Editing an antibody Fv against a DUF2158 protein

The target is a DUF2158 domain-containing protein from Acetobacteraceae.

Target sequence: MAKHKFAVGDRVALLHNSSNINVRPGVYTIVRAMPVTSQGCQYRAKNTMDNHERVFDEVQLREA

Starting Fv, with VH and VL each numbered sequentially: VH: EVQLLESGPGLVKPSQTLSLTCTVSGGSKSILSYLWSWIRQHPGKGLEWIGYILGRGNTAYNPSLKSRVAMSVDTSKNQFSLTLSSVTAADTAVYYCARSDPEYLAFDIWGQGTLVTVSS VL: DIQMTQSPSSLSASVGDRVTIACRASQSISIFLNWYQQKPGKAPKLLIYAASSLQSGVPSRFSGSGSGTDFTLTISSVRPEDFATYFCQQNATALWTFGQGTKVDIK

Modelled complex:
């Protein structure tokens, strides 16, 4: 059973690897762990500079 | 005080591969804590971001250069490197390495720059 | 690609003048706009990040404003050492782009 690696309040860094050039890299703060699906663990995270929130897959993130 | 220094050949022939190394010195934080970029400035023109590499090896490249660019990092030497293949005269530029904090991403520290001329 | 357009391309100012430089993004970049100063033969130097935040060690006569697509760098009272070219740069996505530059000549 997949379990969430990150918790609300954690600072995470977006990993890029031949990646989606449209997404701002760098540090985000976890706002919410999303319900686990067949696609794995996802998170809502925000950039604290403008408070914009995005949903990321866990595999896209590492501890900051 | 963190300092960045570019090194590599100043003259490269067309169709060859341009190779540059940036050496990071000073400072208390490891190379793992930052994003490390290459940026170039064409003669009489503006600045073009080439790509970044993380200390862990993850990369992002400018799509216009992606097919020709590779970057690597050697954390034991505090160095990161750029290769650009199949160069032409259009690749003549001053090449800078630069550091970004992962939170703000602005280029807060730059190397001096090194001129690379592509000429037959 | 997000294109960054600066205006004017060049200007002349006397010591003590207020100088403004505009930067426009081809689409919204929120507040993720930085300003750099470059003197001849030197690397760029960061002045402003996140549209309006002054980098440590930069004189307070420099300020930035704007959000979305329209941004301004202001030098409240130009000094002789402010002769340079100024670049805006967006880092709102993973593809980072610069404006073409504005050359400021001091009389």

All structures and binding effects described here are model predictions, and none is an experimental finding.

Trial 1. We begin with VL N91T, in CDR-L3, which ranks far worse than the starting design, our first parent. The asparagine holds target R24 through backbone and side-chain hydrogen bonding. The variant cannot be placed reliably on the target, so we cannot tell whether threonine fails to make those bonds or unsettles something else. The parent stays.

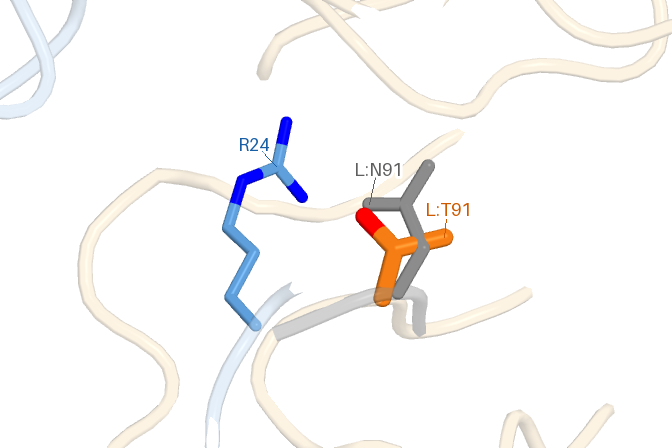
VL N91T beside target R24, with the variant laid onto the parent's pose, the old side chain in gray, the new one in orange and the target in blue. These views use one predicted model apiece and draw its polar contacts as dashes; the text follows the consensus of the predictions, so the two can differ.

Trial 2. Next is VH R56S, in CDR-H2, and it ranks worse. The arginine lies against target R62, putting like charges close together. Serine removes that repulsion but also most of the side chain, so the packing may be worth more than the charge costs. With no dependable pose for the variant, that remains an inference. We keep arginine.

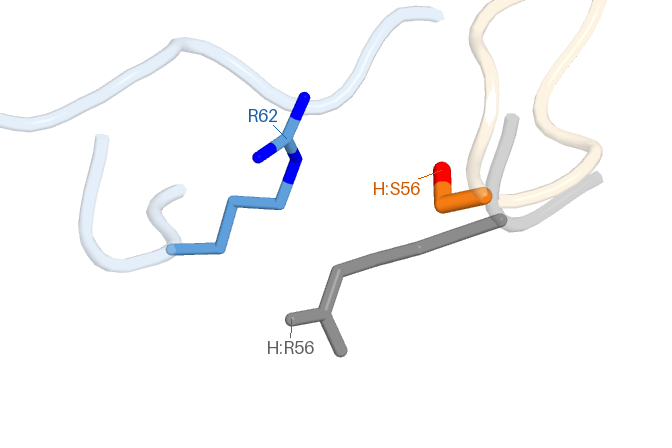
VH R56S, shown with target R62.

Trial 3. With VH L35F, in CDR-H1, the design ranks about the same. Leucine has no consistent contact with the target, while the larger phenylalanine reaches target P25 and G26. An aromatic ring can lie well against proline and glycine, yet the added contact brings no clear benefit in this parent, and the edit is set aside.

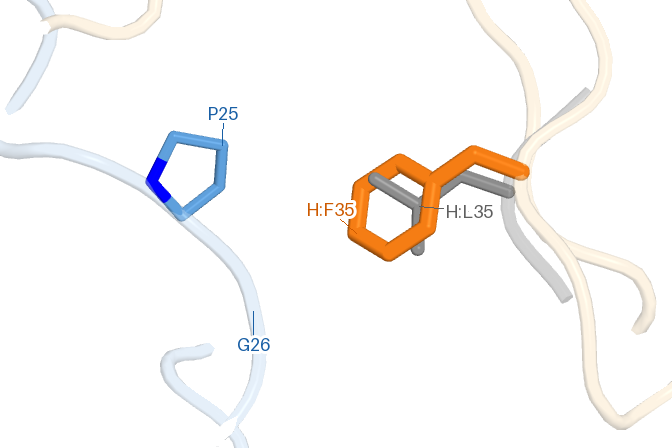
VH L35F, shown with target P25 and G26.

Trial 4. Pairing VH Y104L in CDR-H3 with VL A50T in CDR-L2 gives a design that ranks worse. In the parent, the tyrosine rests on target M49 and makes a backbone hydrogen bond to target R24, while the alanine only grazes that methionine. Leucine may cover methionine less well than a broad ring, or threonine may crowd it. The new pose is uncertain, and we cannot separate the edits. Neither is kept.

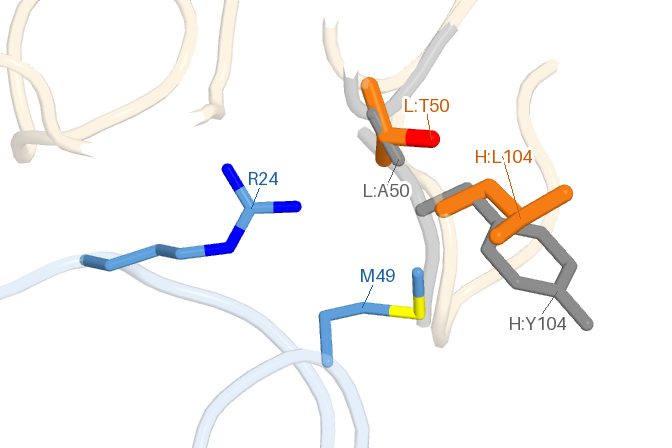
VH Y104L and VL A50T, with target R24 and M49.

Trial 5. Now VH P102I and VH E103I change neighbors in CDR-H3, and the result ranks worse. The proline sits against target V27, their backbones hydrogen-bonded, and the glutamate forms a salt bridge with target R11. Isoleucines offer neither proline's rigidity nor glutamate's charge. Either loss could matter, though we have no trustworthy pose to consult. Both edits are dropped.

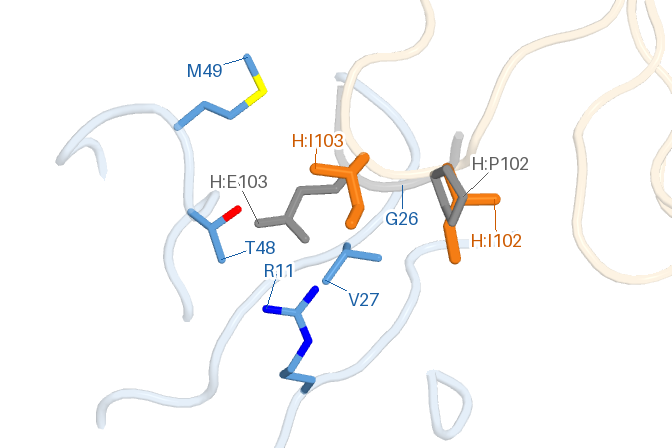
VH P102I and VH E103I, with target R11, G26, V27, T48 and M49.

Trial 6. VH P102R, on its own, ranks far worse. Proline probably shapes the loop for its backbone pairing with target V27. Arginine is long and flexible, and brings positive charge to a site already rich in arginines. These are plausible reasons only, since the variant settles into no clear binding position. Proline stays.

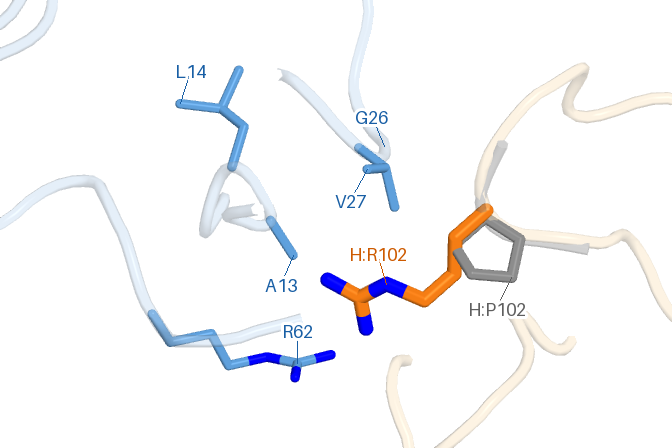
VH P102R laid onto the parent's pose, with target A13, L14, G26, V27 and R62.

Trial 7. Back in CDR-H2, VH G57D ranks better. Neither glycine nor aspartate touches the target consistently, so direct contact does not explain this. Elsewhere, VH N58 gains a hydrogen bond to the backbone of target L14, and VL A92 pairs its backbone with that of target R24, while VH P63 and VL L95 leave target I21. Replacing a flexible glycine may adjust the loop and how the Fv sits. This design becomes the parent.

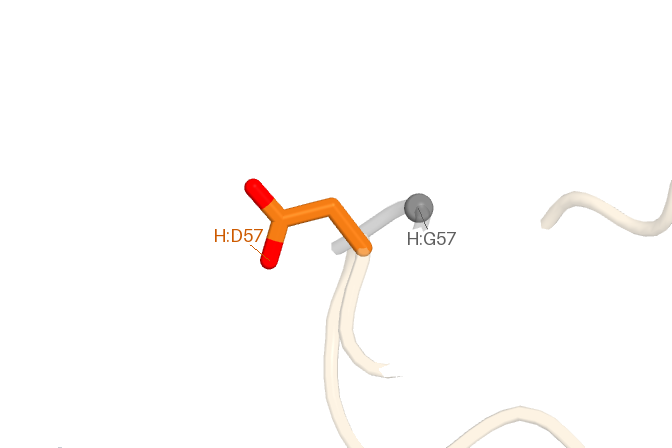
VH G57D, with no target residue near enough to be drawn.

Trial 8. The edit VH L105I, in CDR-H3, ranks worse. Both isomers lie against target R24 and P25, but the variant loses the backbone hydrogen bond between VL A92 and target R24. Isoleucine branches closer to the backbone, and that shape may nudge the target loop out of line. We retain leucine.

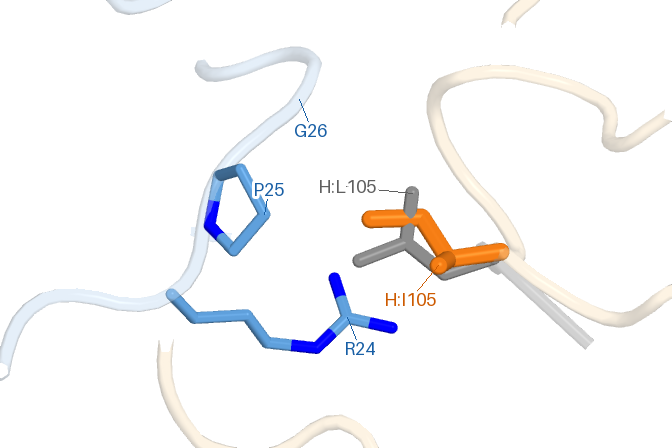
VH L105I, with target R24, P25 and G26.

Trial 9. Turning to CDR-L1, we find that VL F32W ranks far worse. The phenylalanine fits against target R24, M49 and D50. Tryptophan is also aromatic, but may be too bulky for that space, although the prediction is too uncertain to show a clash. The parent is unchanged.

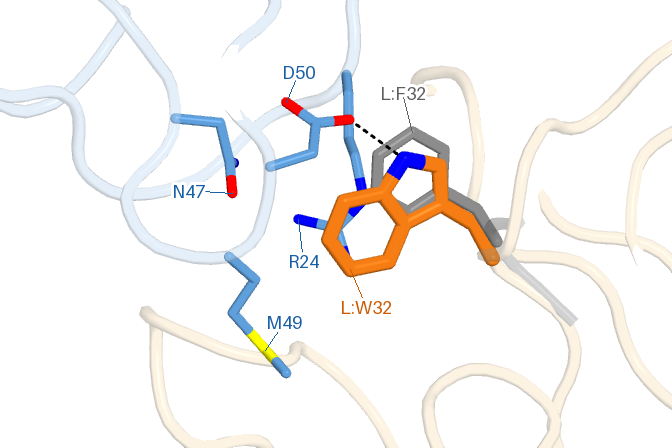
VL F32W, with target R24, N47, M49 and D50.

Trial 10. At the same position, VL F32V ranks worse. Valine still meets target R24 and M49 but no longer reaches D50. Hydrogen bonds to target R24 from VH Y104 and VL N91 disappear, as does the packing of VL I31 against target D50. New contacts, including a backbone hydrogen bond from VH L32 to target R62, apparently do not compensate. Taken with tryptophan, this suggests that phenylalanine has the size this spot needs, and it stays.

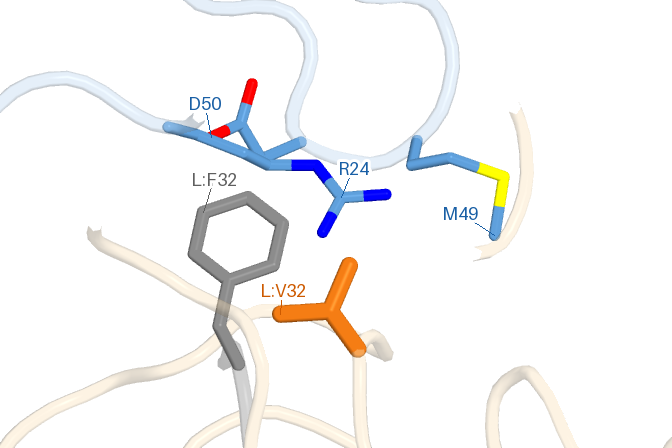
VL F32V, with target R24, M49 and D50.

Trial 11. Together, VH Y52D in CDR-H2 and VH Y104W in CDR-H3 rank far worse. The first tyrosine lies against target P25, and the second covers target M49 and makes a backbone hydrogen bond to R24. Aspartate replaces a ring with a charge beside a nonpolar proline, while tryptophan may crowd the methionine. No reliable pose emerges, and either edit could be responsible. Both are discarded.

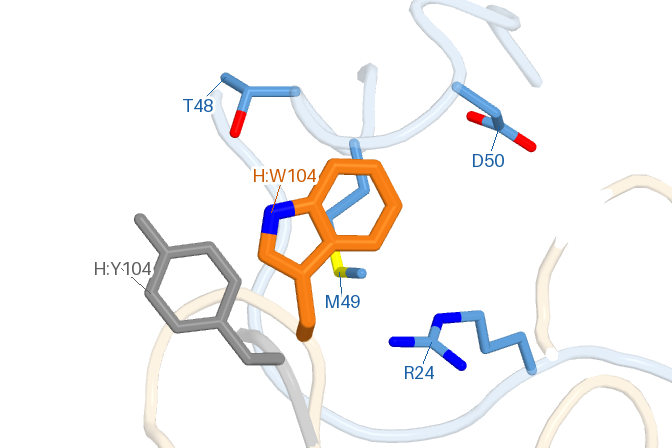
VH Y104W laid onto the parent's pose, with target R24, T48, M49 and D50.

Trial 12. With VL A92T, in CDR-L3, the design ranks worse. Alanine pairs its backbone with target R24, whereas threonine only brushes R24 and P25. Backbone hydrogen bonds from VH E103 to target R24 and from VL A94 to target I21 also go, along with the contact between VL I31 and target D50. A branched side chain seems to obstruct the close approach of the backbones. Alanine remains.

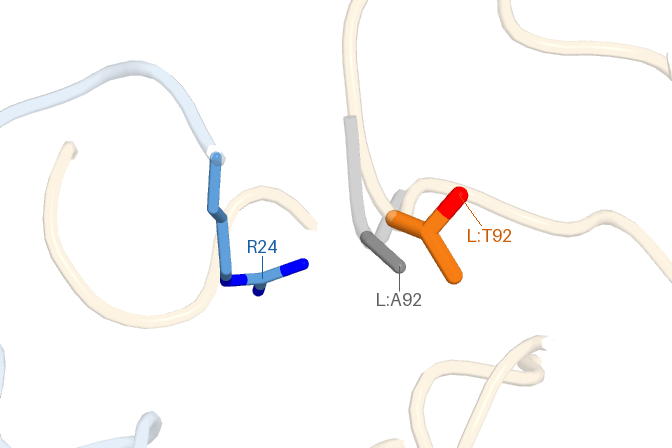
VL A92T, shown with target R24.

Trial 13. Here VH L54F in CDR-H2 comes with VL N91T, and the pair ranks better. Leucine scarcely reaches target A13, while phenylalanine lies against A13 and G26, small residues that leave room for a ring. Threonine preserves the backbone and side-chain hydrogen bonding to target R24. The added packing is a plausible source of the gain, but no variant isolates it. VL N91T alone ranks far worse in the starting design, so its effect may depend on the surrounding sequence. Both edits enter the parent.

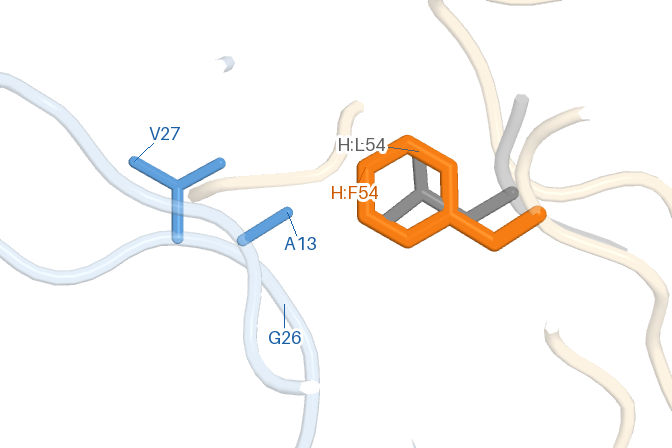
VH L54F, with target A13, G26 and V27.

Trial 14. We return to VH L35F, which ranks far better than the current parent. As in trial 3, the ring reaches target P25 and G26, where leucine has no lasting contact. This time VH T59 also gains a backbone hydrogen bond to target H16, and VL L95 regains target I21. The intervening edits may seat the Fv so that the ring can support a broader fit, though we cannot say which of them matters. The edit is carried forward.

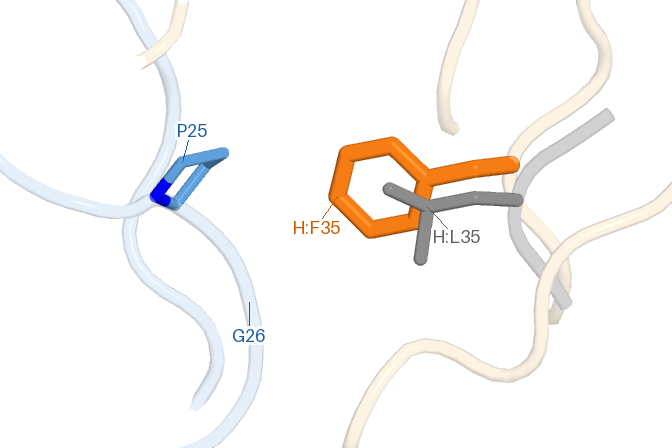
VH L35F, shown with target P25 and G26.

Trial 15. Combining VH N58V and VH A60S, both in CDR-H2, yields a design that ranks far worse. Asparagine rests on target L15 and hydrogen-bonds to the backbone of target H16, a residue the alanine also touches. Valine, whose side chain cannot hydrogen-bond, meets target R62 instead, and serine has no stable contact. VH F54 shifts from target L15 and R62 to V27 and A64, and VH L32 loses its bond to target R62. A new salt bridge between VH D57 and target R62 apparently cannot make up for this rearrangement. The edits' separate effects are unknown, and neither is kept.

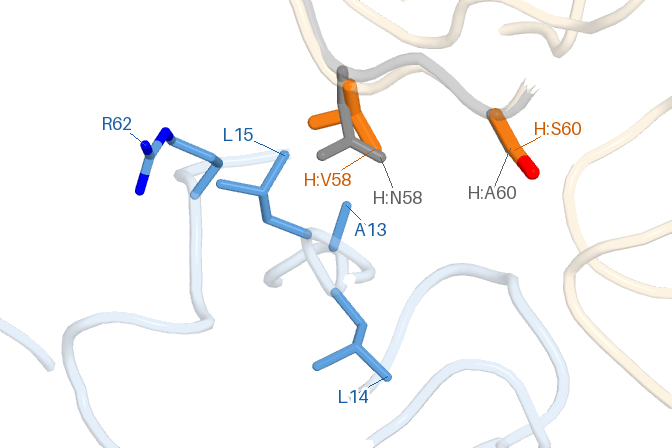
VH N58V and VH A60S, with the parent laid onto the new pose beside target A13, L14, L15 and R62.

The best design overall comes from trial 14. It carries VH L35F, VH L54F, VH G57D and VL N91T, ranks far better than the start, and has a confidently predicted interface.

Final sequence: VH: EVQLLESGPGLVKPSQTLSLTCTVSGGSKSILSYFWSWIRQHPGKGLEWIGYIFGRDNTAYNPSLKSRVAMSVDTSKNQFSLTLSSVTAADTAVYYCARSDPEYLAFDIWGQGTLVTVSS VL: DIQMTQSPSSLSASVGDRVTIACRASQSISIFLNWYQQKPGKAPKLLIYAASSLQSGVPSRFSGSGSGTDFTLTISSVRPEDFATYFCQQTATALWTFGQGTKVDIK

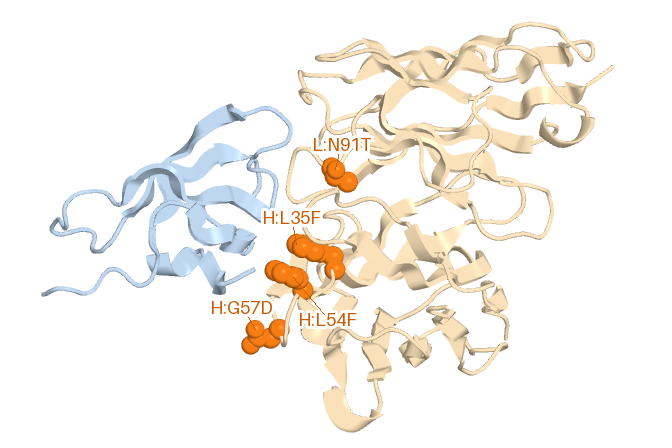
The whole final complex, with the target in pale blue, the binder in pale orange and the side chains that differ from the start as orange spheres.

So what does this target want? The predictions favor a close fit around target R24, P25 and G26. That means a small alanine at VL 92, leucine at VH 105, phenylalanine at VL 32 and a hydrogen-bonding residue at VL 91, where threonine serves in the later designs. Rings at VH F35, Y52 and F54 cover target P25, G26, A13 and L15, while VH Y104 covers target M49. Around this core, the favored designs keep VH P102 against target V27, the acidic VH E103 beside target R11, and VH N58 and A60 along target L15 and H16. They also keep VH R56 and prefer aspartate to glycine at VH 57.

The predictions disfavor branching near the backbone at VH 105 or VL 92, a larger or smaller residue at VL 32, and arginine at VH 102. Paired edits that replace the interface tyrosines or VH N58 and A60 also fare poorly. The added ring at VH 35 improves predicted binding only alongside the other retained edits, so they are best carried as a set.